A nanobody against a Paraburkholderia DUF1488 protein

The target is a DUF1488 family protein from Paraburkholderia, possibly a single domain of it: MFDVPLLHIEDDVLFSYQIGGRVHQIQVTAQCLSAIFRSDGSQEGNEISVRENAEQILRVASDKVMRGALSPVRVNATDF

The starting binder is a nanobody, numbered sequentially along its chain: EVQLVESGGGLVQAGGSLRLSCVASGITSDLDFMAWYRQPPGNERDWVATIKGDKTSYADSVKGRFTVSRDNAKNTLYLQMNSLEPEDTATYYCWDLDRAIWGQGTLVTVSS

Predicted structure:
Amino acid sequence: MFDVPLLHIEDDVLFSYQIGGRVHQIQVTAQCLSAIFRSDGSQEGNEISVRENAEQILRVASDKVMRGALSPVRVNATDF
Amino acid sequence: EVQLVESGGGLVQAGGSLRLSCVASGITSDLDFMAWYRQPPGNERDWVATIKGDKTSYADSVKGRFTVSRDNAKNTLYLQMNSLEPEDTATYYCWDLDRAIWGQGTLVTVSS
Repeated sequence: MFDVPLLHIEDDVLFSYQIGGRVHQIQVTAQCLSAIFRSDGSQEGNEISVRENAEQILRVASDKVMRGALSPVRVNATDF
Repeated sequence: EVQLVESGGGLVQAGGSLRLSCVASGITSDLDFMAWYRQPPGNERDWVATIKGDKTSYADSVKGRFTVSRDNAKNTLYLQMNSLEPEDTATYYCWDLDRAIWGQGTLVTVSS
């Protein structure tokens, strides 16, 4: 179960996660939530979308970190 | 070691105001990406407010009533709570996103 605390800034959802032994900030953009995960745009809907799709989100974030991305690591619609 | 300590909680009547503080100790750089959460009795911990740089965001249930702010000269995060309602009763926690640490919580009880 993906149980990480989630924050909202504007319509994006953010959280901290350990990747490769380091803590990174992961930012899931509003466009990604709407276009890819089909969120209804509400705060609750956006949180559900992140928790239900955590595996895909973390795979994108991890790939970006391995390529040298710095925090916040953005997960955009274009990453899918 | 970095610690966050919340204070300012207490008992208040509906319609009243409280200001919560979250003081960071053991830090060598400014607070930046911070949030407030709350956990009502017997319920899940819910997001309340976020501050990053100059940007703030609020849960719909608190918009217009709560204001988050930060004073980096004092390494302190604030939550000003106005027009309190019984549904605001909860333990309030600060969260440092960059450091991934929680405070210990401060209890707010709003009586009708």

Nothing here is measured; every structure and every effect on binding is predicted.

Where does the binder mutation K55Q stand against the starting design? It is predicted to fall far behind. K55, in CDR2, only grazes the target's I9 and E10, yet with glutamine no reliable complex emerges. The positive charge may be useful near the acidic E10, though such faint contact hardly explains the loss. K55 stays.

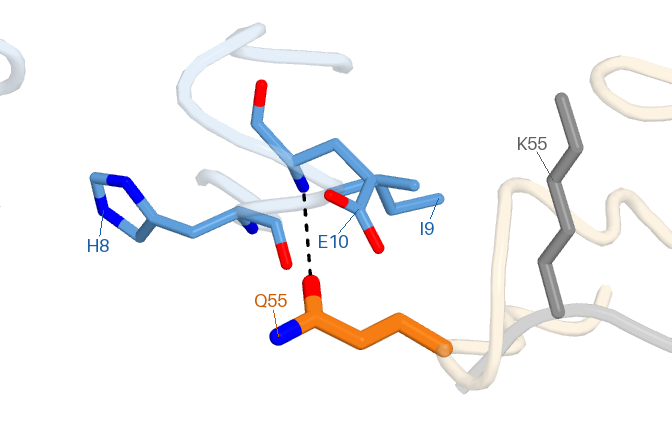
K55Q beside the target's H8, I9 and E10, with the old side chain gray, the new one orange and target residues blue. In every panel, a dashed line is a polar contact in that particular model; a bond that most other predictions lack is treated as absent in the text.

What is the verdict on L97N with D98Q, both in CDR3? Favorable: predicted binding is stronger. L97 lies against the target's L7, F15, S16 and Q25, and its backbone hydrogen-bonds to S16. Asparagine keeps that bond and the L7 contact, trading the remaining packing for a second bond to S16. Position 98 barely reaches the target either way, while the binder's F33 gains contact with the target's Q25, and its K52 with I9. An amide plausibly suits this partly polar patch, but neither mutation can take sole credit. Both are carried forward.

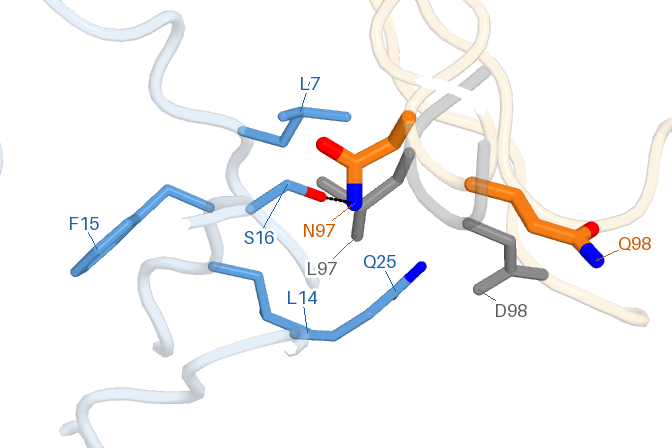
L97N and D98Q with the target's L7, L14, F15, S16 and Q25.

How does T50R alter the interaction? It is predicted to be greatly diminished. T50, in CDR2, rests against the target's L7 and I9 and hydrogen-bonds to the backbone of H8. Arginine yields no dependable binding arrangement, perhaps because a long, charged side chain cannot fit between those greasy neighbors.

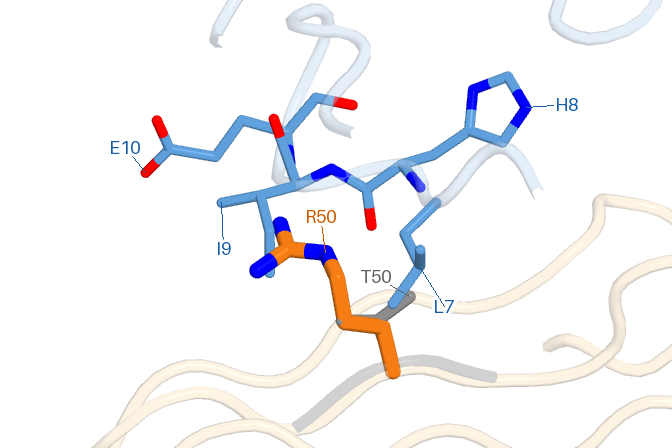
T50R, laid onto the earlier design's pose, with the target's L7, H8, I9 and E10.

If A35G were built, would it beat the best design so far? Probably not; it is expected to fall short. The methyl group of A35, in CDR1, sits against the target's L7, which glycine scarcely reaches. The binder's Y37 and W47 pick up contact with L7, but apparently do not make up for it.

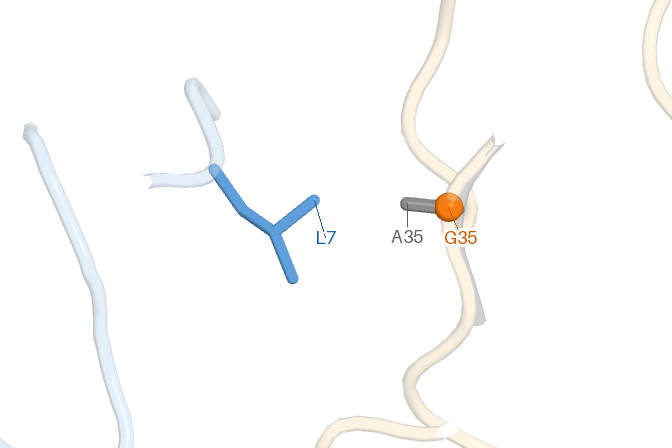
A35G beside the target's L7.

Does T50L leave affinity intact? No, predicted affinity drops sharply, and the model finds no convincing complex. Leucine might suit the target's L7 and I9, but it is larger than threonine and has no hydroxyl to offer the backbone of H8. T50 remains.

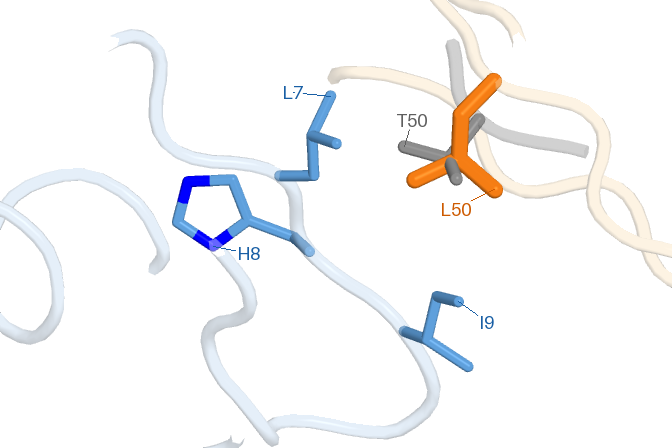
T50L with the target's L7, H8 and I9.

Where does K52L stand against the best design so far? Far ahead, by prediction. K52, in CDR2, lies against the target's I9 and L14, whereas leucine touches only I9. The binder's K55 also settles onto I9, and its W47 loses the target's Q43. The likely benefit is chemical: a hydrocarbon side chain replaces a charge beside a hydrophobic patch. This step is kept.

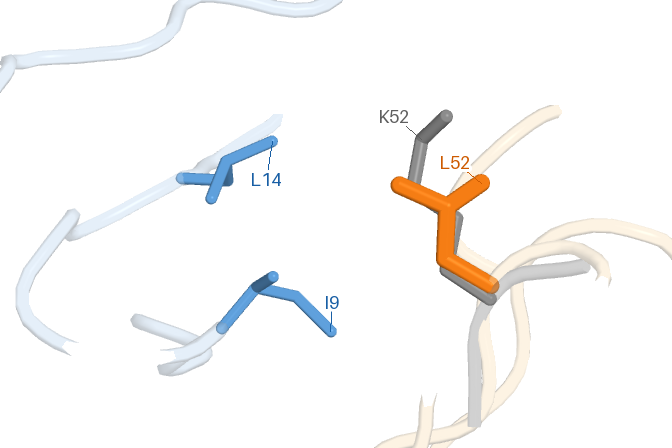
K52L with the target's I9 and L14.

What is the verdict on S29V? Unfavorable, with much weaker predicted binding. Neither serine nor valine at this CDR1 position makes steady contact with the target, so the contacts offer no explanation. An effect on the loop's shape is possible.

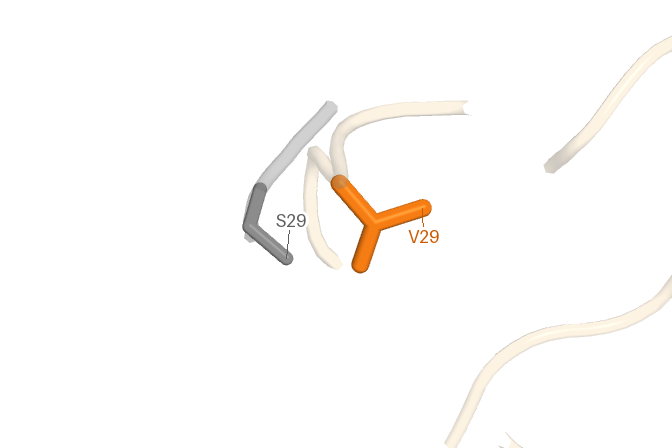
S29V, with no target residue close enough to be drawn.

How does Q98N change the interaction? The model has it greatly diminished. The binder's Q98 only brushes the target's V23 and Q25, yet shortening it by one methylene leaves no trustworthy complex. Those slight contacts do not tell us why.

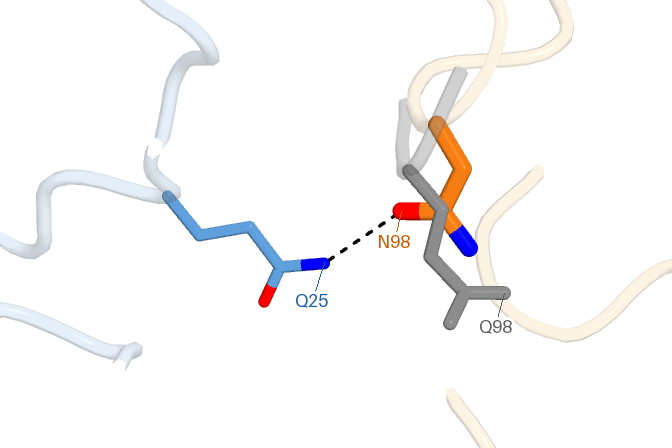
Q98N beside the target's Q25.

Would R99N, if built, outdo the best design so far? Probably not; it is predicted to fall far short. R99, in CDR3, has no lasting contact with the target, but the variant cannot be placed with confidence. Arginine may support the loop indirectly, and it stays.

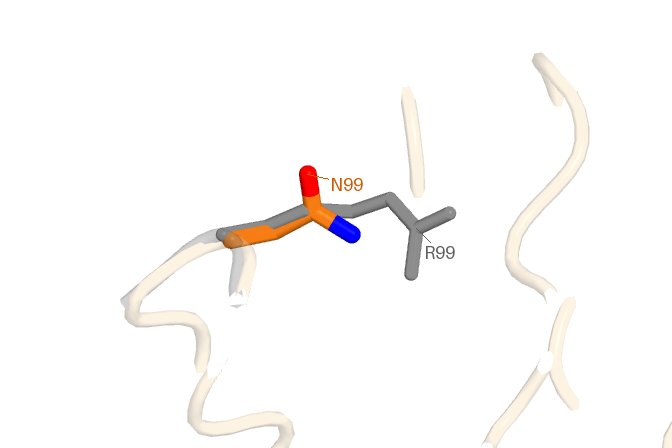
R99N, with no target residue near enough to be shown.

Does F33V leave affinity unchanged? No, predicted affinity increases. F33, in CDR1, spans the target's L7, L14 and Q25, while valine touches only L7. The binder's D32 now hydrogen-bonds to Q25, and its W47 gains contact with L7 as its W95 loses it. Removing the ring may give the polar Q25 room to find a better partner. V33 joins the design.

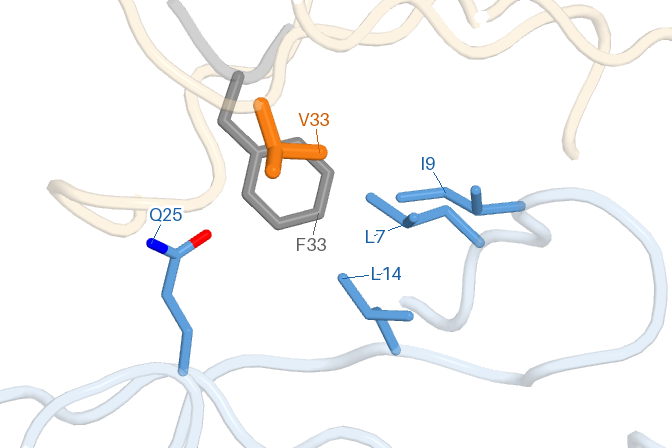
F33V with the target's L7, I9, L14 and Q25.

Where does T50L stand now that L52 and V33 are in place? Again far behind in predicted binding. This time a complex is modelled, and leucine keeps the packing on the target's L7 and I9 but loses the bond to H8. The binder's S57 shifts its hydrogen bond from the target's E10 backbone to that of H8, and V33 leaves L7. A new salt bridge from the binder's K55 to the target's E10 does not rescue it.

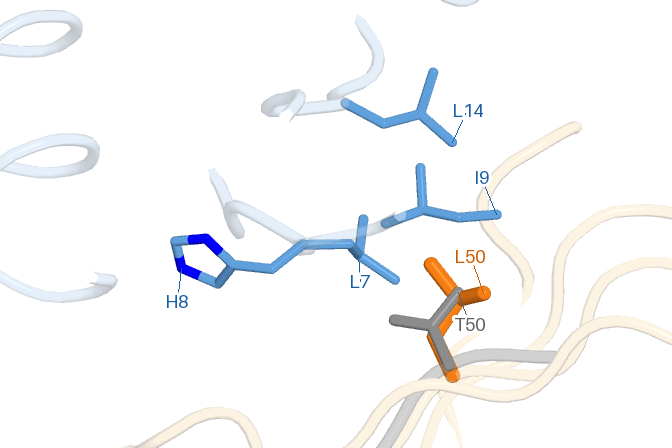
T50L with the target's L7, H8, I9 and L14.

What is the verdict on A35G together with T50D? Unfavorable: predicted binding is far weaker. Glycine again nearly loses the target's L7. Aspartate keeps L7 and the H8 backbone bond but loses I9, and puts a charge in hydrophobic surroundings. The K55 salt bridge appears, but the binder's S57 and Y58 lose their bonds to the target's E10 and Q43. Since A35G is unfavorable by itself, aspartate's share is uncertain.

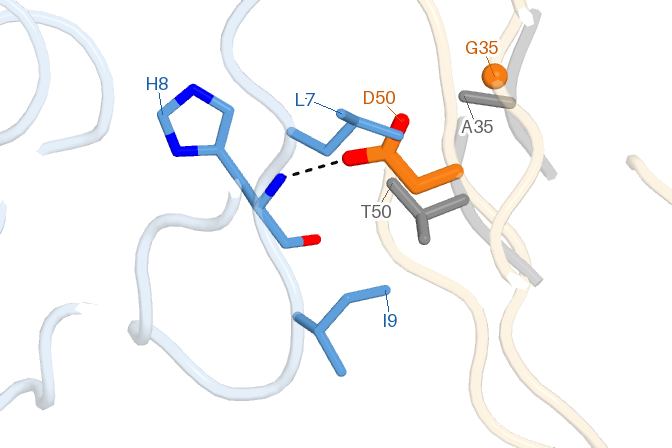
T50D and A35G with the target's L7, H8 and I9.

How does T50W affect the interaction? It is computed to be much diminished. Tryptophan retains threonine's contacts, including the bond to the target's H8 backbone, and adds packing on H8, while the K55 salt bridge forms. However, the binder's W47 loses the target's L7 and H8, and its D32 loses Q25. The bulky ring probably displaces its neighbors, so the hydrogen bond alone seems insufficient. T50 stays.

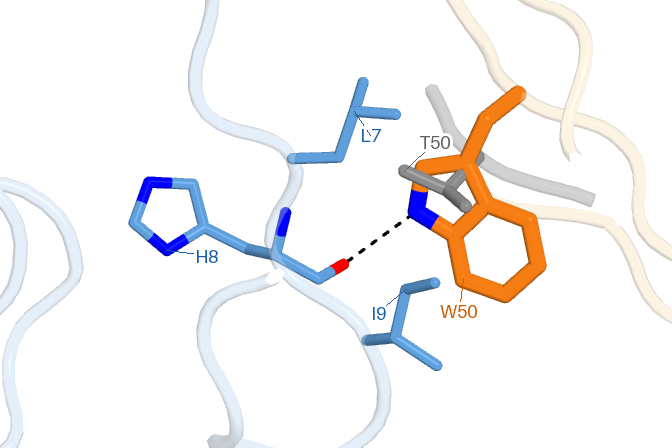
T50W with the target's L7, H8 and I9.

Would L52M beat the best design so far? Probably not; the two are predicted to be about even. Methionine lies against the target's I9 just as leucine does, consistent with this site favoring an uncharged, greasy side chain. The K55 salt bridge and added packing of the binder's T50 on the target's H8 bring no clear gain, so L52 remains.

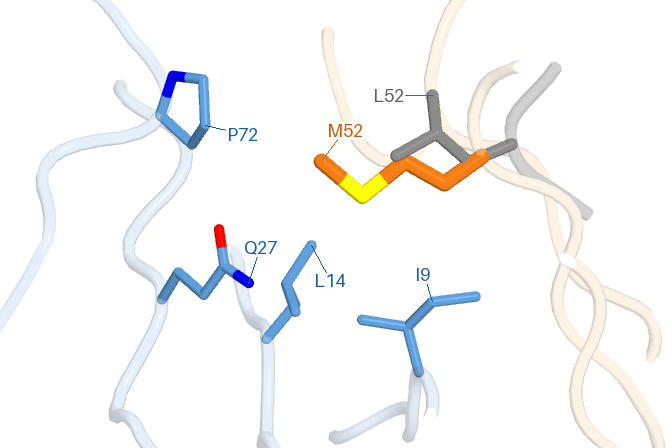
L52M with the target's I9, L14, Q27 and P72.

Do S57T and Q98S together leave affinity intact? Yes, predicted affinity is about the same. In CDR2, threonine preserves serine's bond to the target's E10 backbone and adds packing on H8 and E10. In CDR3, serine makes closer contact with the target's Q25 than glutamine does. Each could be neutral, or their effects could cancel. Neither is adopted.

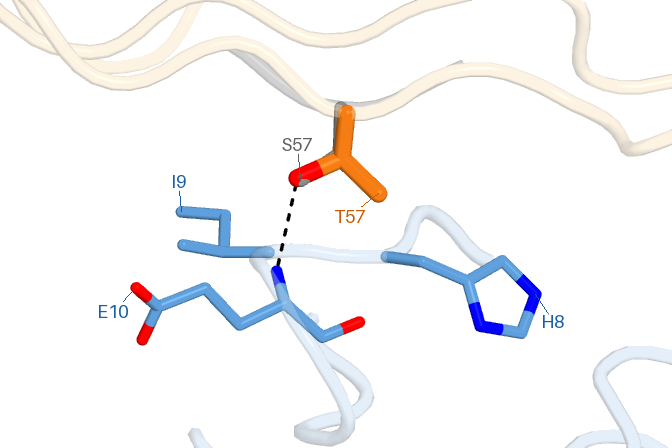
S57T with the target's H8, I9 and E10.

Where does S57M with Y58R stand? Behind the best design so far, according to the prediction. Methionine spreads over the target's H8, I9 and E10 but gives up the bond to the E10 backbone. R58, also in CDR2, keeps tyrosine's bond to the target's Q43, which runs through the binder's backbone. The lost hydroxyl at 57 is a plausible cause, though the new arginine could also contribute.

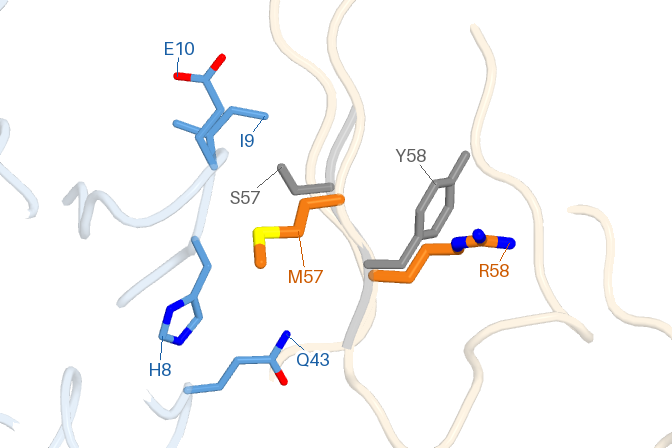
S57M and Y58R with the target's H8, I9, E10 and Q43.

The best design overall carries F33V, K52L, L97N and D98Q. It is predicted to bind far better than the start, with a confidently modelled interface: EVQLVESGGGLVQAGGSLRLSCVASGITSDLDVMAWYRQPPGNERDWVATILGDKTSYADSVKGRFTVSRDNAKNTLYLQMNSLEPEDTATYYCWDNQRAIWGQGTLVTVSS

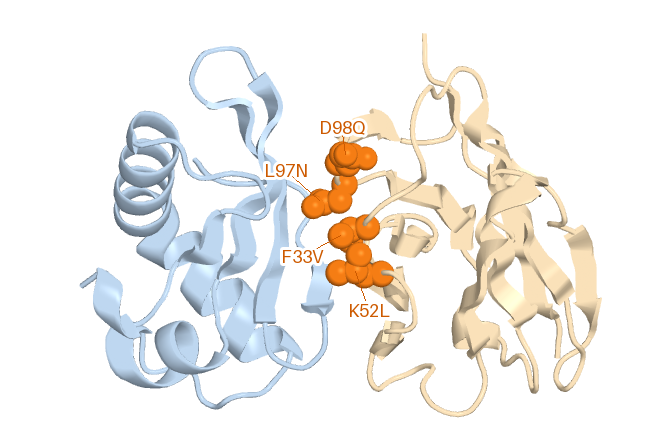
The whole final complex, with the target pale blue, the binder pale orange and the side chains that differ from the start as orange spheres.

What, then, does this target want? The predictions favor hydrophobic cover for its stretch from P5 to I9, edged with hydrogen bonds. The binder's Y37, W95 and W102 cover P5, while V33, A35 and W47 gather around L7. Small nonpolar side chains suit 33 and 35, although glycine at 35 seems too small. Position 52 favors leucine or methionine against the target's I9. Position 50 favors threonine, compact enough to fit beside the target's L7 and I9 while bonding to the H8 backbone.

Around the edge, the favored design uses a small hydroxyl side chain at 57 for the target's E10 backbone, N97 for its S16 and Q25, and D32 for its Q25. The binder's Y37 bonds to the target's L6 backbone, and the backbones of Y58 and D60 hold the target's Q43.

The predictions argue against bulk or charge at binder position 50, asparagine at 98, and assuming that S29, K55 or R99 is free to change because it makes little or no contact. Nor do they reward contacts for their own sake: the salt bridge to the target's E10 appears repeatedly without an improvement, while V33 and L52 each touch fewer target residues than the side chains they replace.